Designing a minibinder for a DUF559 domain-containing protein from Labrys

Target sequence: MEDPRPYRYSSRKFARERRRLMTKSESMLWWELRSGGVGVKFRRQMPIGPYTVDFASHEVALVVEVDGRTHENEEAAAYDRERQAWLERQGWRVLRLPDDLVIGSLQLAVDRIKAPCVRLTK

Starting binder sequence: SKEIQAQNEPEMREAFNIVKAMNKGPVPKEAISNAIDALQEVFRNPESTDEQREDAMQLLKLLADTTSSKELSEKAKQAMRDLEEEVKRQ

All structures and outcomes here are predictions from computer-modelled interfaces, not measurements.

1. Q: How does the binder mutation D65E affect the predicted favourability of binding? A: It goes up. In helix 3, Asp65 only grazes target Lys24, whereas Glu65 packs against it. The extra methylene probably helps the acidic side chain reach the lysine. Nearby, binder Lys61 gains a hydrogen bond to the backbone of target Met22. This design becomes the baseline.

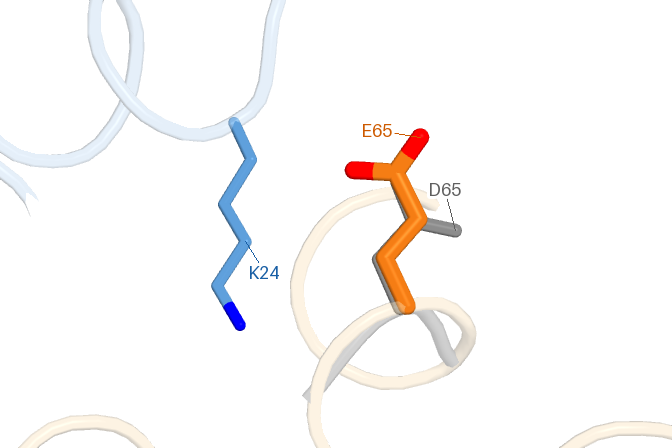
D65E beside target Lys24, with the old side chain gray, the new one orange and the target's residues blue. In every panel, a dashed line is a polar contact in that particular model; the description keeps to bonds found in a majority of the models.

2. Q: Are F16Q, Q58Y and E65N together a help, a hindrance or neither? A: A large predicted hindrance. In the baseline, Phe16 in helix 1 rests on target Met28 and Trp31. In helix 3, Gln58 touches target Leu21, Met22 and Ser27 and hydrogen-bonds to the Met22 backbone, while Glu65 meets target Lys24. The variant has no reliable pose, so new contacts cannot be read and no single mutation can be blamed.

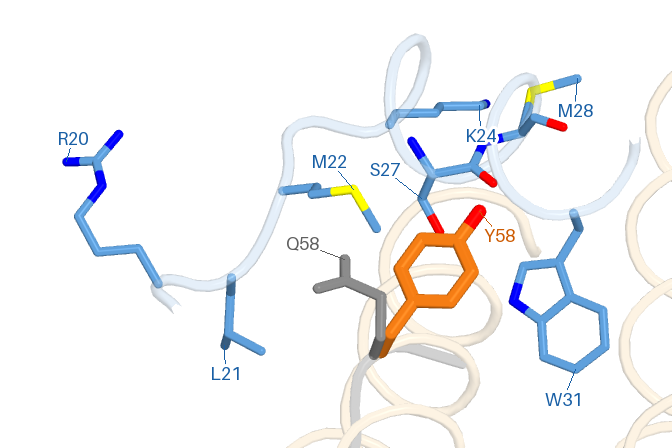
Q58Y laid onto the earlier design's pose, near target Leu21, Met22 and Ser27.

3. Q: How does V87F compare with the baseline? A: It probably underperforms. Val87 in helix 4 fits against target Phe14 and Ala15, but Phe87 lies on target Tyr7 and Ser11 instead. The ring may be too bulky for the spot valine occupies. Binder Glu51 also loses its salt bridge to target Arg44.

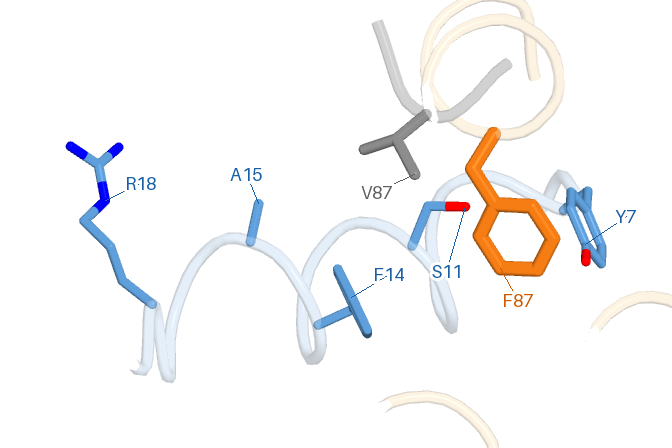
V87F with target Tyr7, Ser11, Phe14 and Ala15.

4. Q: What does L59F do to the predicted favourability of binding? A: It goes down sharply. Leu59 in helix 3 sits against target Trp31, and with phenylalanine the model finds no dependable binding arrangement. Both side chains are hydrophobic, which suggests that size or shape is the difficulty: a rigid ring may not fit where leucine does.

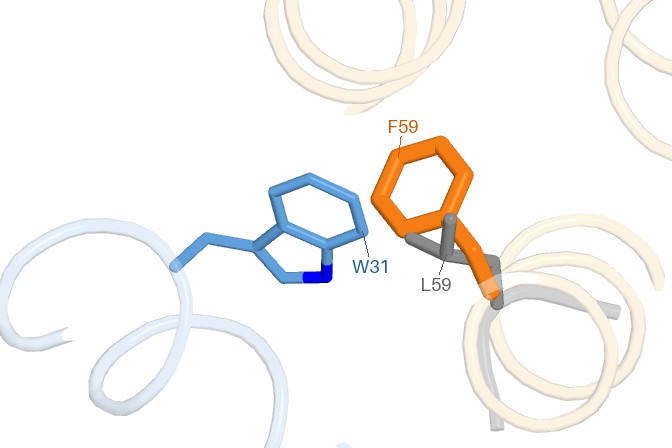
L59F beside target Trp31.

5. Q: What is your verdict on E54S? A: A predicted hindrance. Glu54 in helix 3 packs against target Phe14 and Arg18, hydrogen-bonds to the Arg19 backbone and forms a salt bridge with Arg19. Ser54 offers only a hydrogen bond to target Glu17. Being short and neutral, serine seems a poor match for this arginine-rich loop. Binder Asp50 and Arg53 also slip off target Phe14.

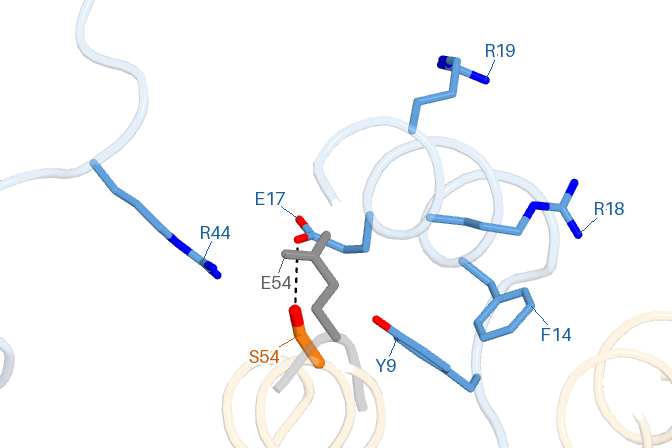
E54S with target Phe14, Glu17, Arg18 and Arg19.

6. Q: How do R13L, E51Y and D55Q together measure up to the baseline? A: They probably fall far short. Arg13 in helix 1 lies along target Trp31 and hydrogen-bonds to its backbone. In helix 3, Glu51 forms salt bridges with target Arg19 and Arg44, and Asp55 does so with Arg34 and Arg44 while touching Trp31. No trustworthy pose emerges for the variant. Removing acids opposite these arginines is a plausible cause, but the mutations are not separated.

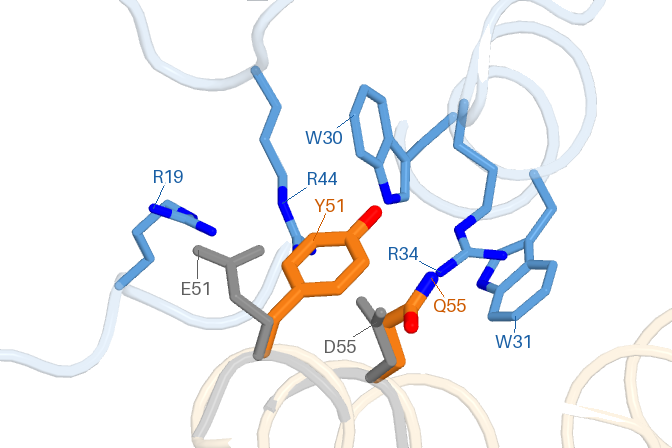
D55Q and E51Y laid onto the earlier design's pose, near target Arg19, Trp31, Arg34 and Arg44.

7. Q: How is the predicted favourability of binding affected by T66V? A: It drops steeply. Position 66 in helix 3 only brushes target Lys24, whether it holds threonine or valine. Farther away, binder Phe43 and Asp50 lose contact with target Phe14. The local contacts do not explain why swapping a hydroxyl for a methyl costs so much.

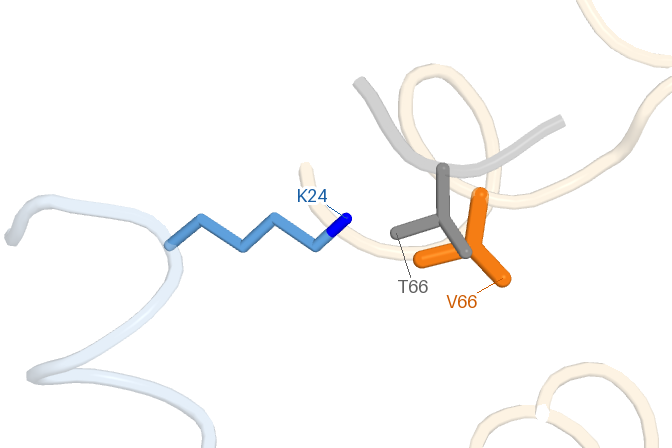
T66V beside target Lys24.

8. Q: Is P46A a help, a hindrance or neither? A: Neither, really, as predicted. Pro46, in the loop between helices 2 and 3, skims target Pro6 and Arg8, while Ala46 packs against target Tyr7. This contact brings no clear gain, suggesting a peripheral position. The baseline keeps proline.

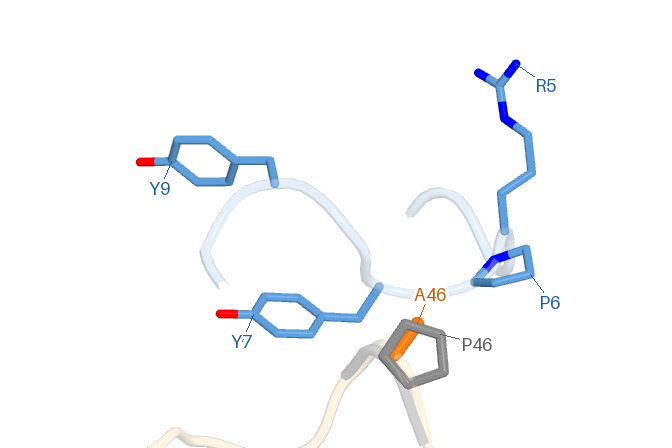
P46A with target Pro6 and Tyr7.

9. Q: How does the combination of E54H, L62I and E65P compare with the baseline? A: It probably does much worse. All lie in helix 3, where Glu54 pairs with target Arg19, Leu62 packs against target Lys24 and Met28, and Glu65 also meets Lys24. The variant cannot be placed with confidence. Histidine removes a negative charge, isoleucine branches close to the backbone and proline tends to break helices, so any of them could contribute.

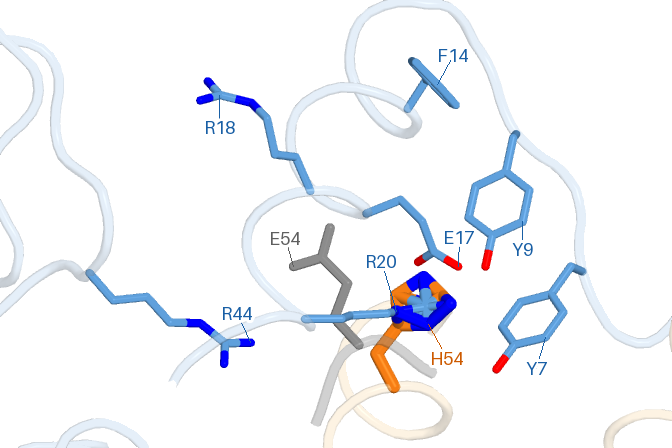
E54H with target Phe14, Glu17, Arg18 and Arg44.

10. Q: How does E54D affect the predicted favourability of binding? A: It goes down. Asp54 keeps the negative charge but loses glutamate's contacts with target Phe14, Arg18 and Arg19. Instead it hydrogen-bonds to target Tyr9 and lies against the like-charged Glu17. Together with the serine result, this suggests that charge alone is not enough and that glutamate's reach matters.

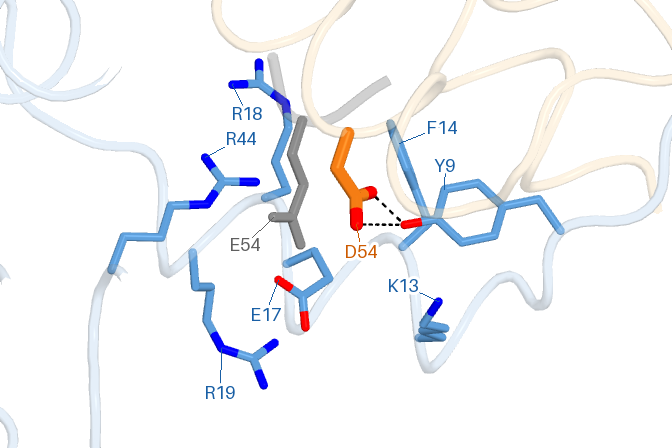
E54D with target Tyr9, Glu17, Arg18 and Arg19.

11. Q: What is your verdict on E9K, R13Q and R53K together? A: A major predicted hindrance. In helix 1, Glu9 forms a salt bridge with target Arg34 and Arg13 holds target Trp31, but neither Lys9 nor Gln13 makes a lasting contact. In helix 3, Arg53 packs against target Tyr9 and Phe14, whereas Lys53 merely grazes Phe14. The pose also shifts. Reversing a charge beside an arginine is likely unfavourable, though its share of the loss is unknown.

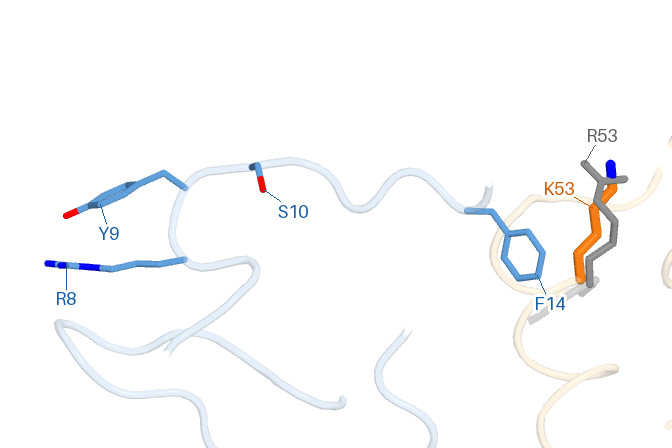
R53K with target Tyr9 and Phe14.

12. Q: How does F16I perform against the baseline? A: It probably underperforms. Ile16 still touches target Met28 and Trp31, as Phe16 does, but the smaller, branched side chain may cover them less well than a flat ring. Elsewhere, binder Glu65 loses contact with target Lys24, and binder Glu84 loses its salt bridge to target Arg18.

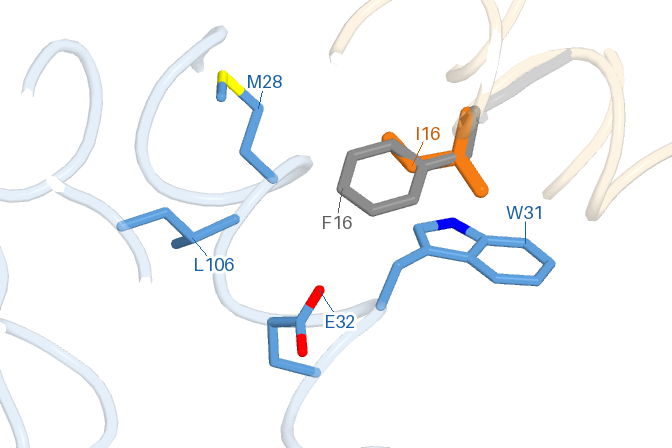
F16I with target Met28 and Trp31.

13. Q: How do R53I, E65M and E84T together affect the predicted favourability of binding? A: It falls a long way. Ile53 retains the packing on target Tyr9 and Phe14, and Met65 that on target Lys24. In helix 4, however, Thr84 makes no steady contact where Glu84 pairs with target Arg18. Binder Phe43 and Asp50 also leave target Phe14. Lost charge pairing may matter, but this trial cannot single it out.

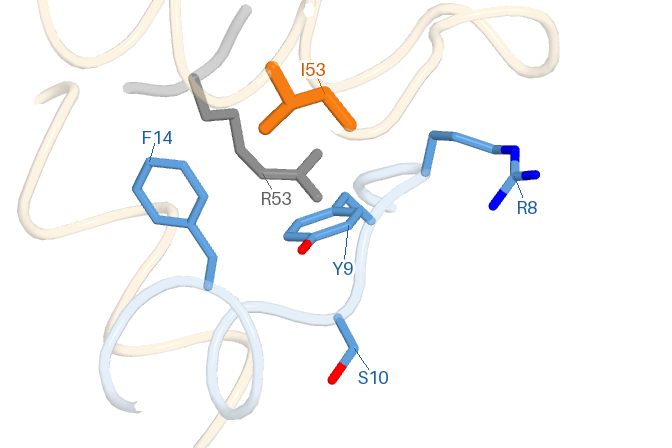
R53I with target Tyr9 and Phe14.

14. Q: Are E9D, P46R and E51R together a help, a hindrance or neither? A: A severe predicted hindrance. In the baseline, Glu9 pairs with target Arg34, Pro46 lightly touches target Pro6 and Arg8, and Glu51 pairs with target Arg19 and Arg44. The variant yields no convincing pose. Adding arginines opposite an arginine-rich surface may cause repulsion, and shortening Glu9 could also play a part.

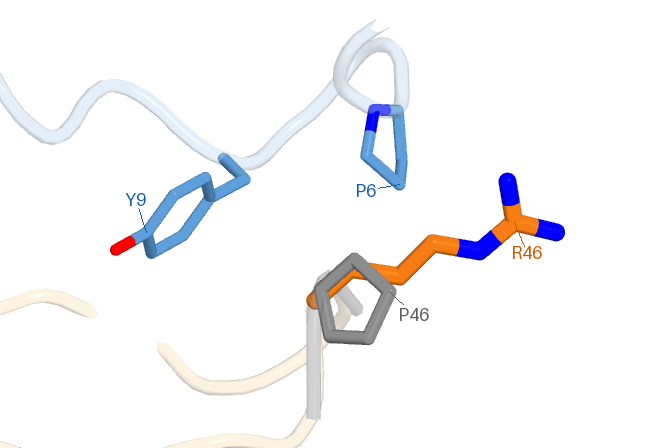
P46R laid onto the earlier design's pose, near target Pro6 and Tyr9.

15. Q: How do D50L, Q58N and E71A together compare with the baseline? A: They probably outperform it. In helix 3, Leu50 packs against target Phe14 as Asp50 does, and a hydrophobic side chain plausibly suits that ring better. Asn58 gives up glutamine's contact with target Ser27 but keeps the packing on Leu21 and Met22 and the hydrogen bond to the Met22 backbone. Position 71 in helix 4 has no steady target contact either way. The gain belongs to the set, and comes even though binder Glu51 loses its salt bridge to target Arg44. All three mutations enter the new baseline.

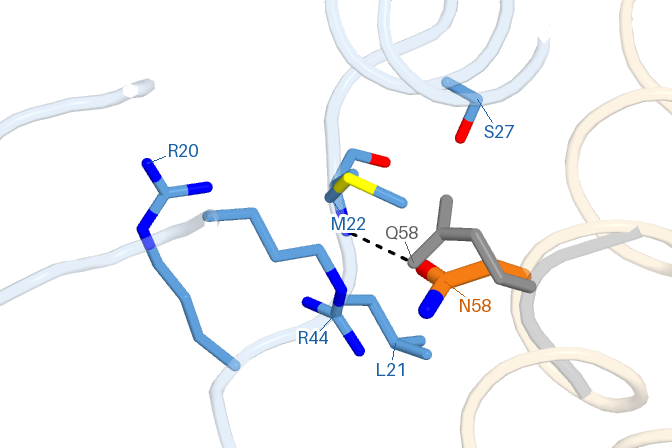
Q58N with target Leu21, Met22 and Ser27.

16. Q: How does A38S affect the predicted favourability of binding? A: It is essentially unaffected. Neither Ala38 nor Ser38 in helix 2 makes steady contact with the target, so the added hydroxyl presumably has little to act on. The baseline keeps alanine.

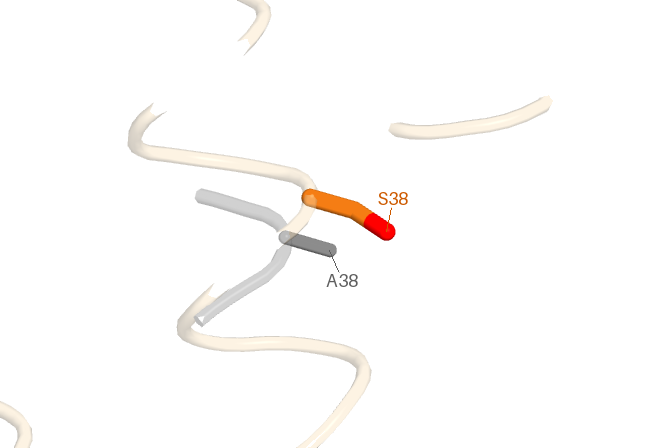
A38S, with no target residue close enough to be drawn.

The best design overall comes from trial 15 and carries D50L, Q58N, D65E and E71A. It is predicted to bind far better than the starting design, with a confidently modelled interface.

Final binder sequence: SKEIQAQNEPEMREAFNIVKAMNKGPVPKEAISNAIDALQEVFRNPESTLEQREDAMNLLKLLAETTSSKALSEKAKQAMRDLEEEVKRQ

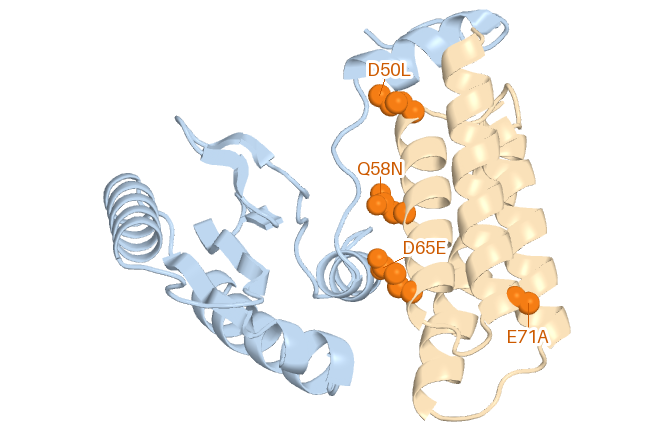
The whole final complex, with the target pale blue, the binder pale orange and the side chains that differ from the start as orange spheres.

The predictions favor a binder that covers the target's hydrophobic patches with well-fitting side chains. Around target Met28 and Trp31, the binder uses Met12, Arg13, Phe16, Leu59 and Leu62, with phenylalanine preferred to isoleucine at 16 and leucine to phenylalanine at 59. Around target Phe14 it uses Phe43, Leu50, Arg53 and a compact Val87. Between the patches, binder Asn58 and Lys61 pack against target Leu21 and hydrogen-bond to the Met22 backbone.

The predictions also favor acids that can reach the target's basic residues. The clearest cases are binder Glu54, which pairs with target Arg19 and Arg44 in the final model, and binder Glu65, against target Lys24. Binder Glu9 and Asp55 pair with target Arg34, and binder Glu84 with target Arg18, though these are never changed alone.

Binder positions 38 and 46 tolerate the small substitutions tried. The predictions argue against shortening Glu54, placing phenylalanine at 59 or 87, and replacing Thr66 with valine. Less certainly, since the evidence comes from combined mutations, they discourage removing or reversing the negative charges that face the target's arginines.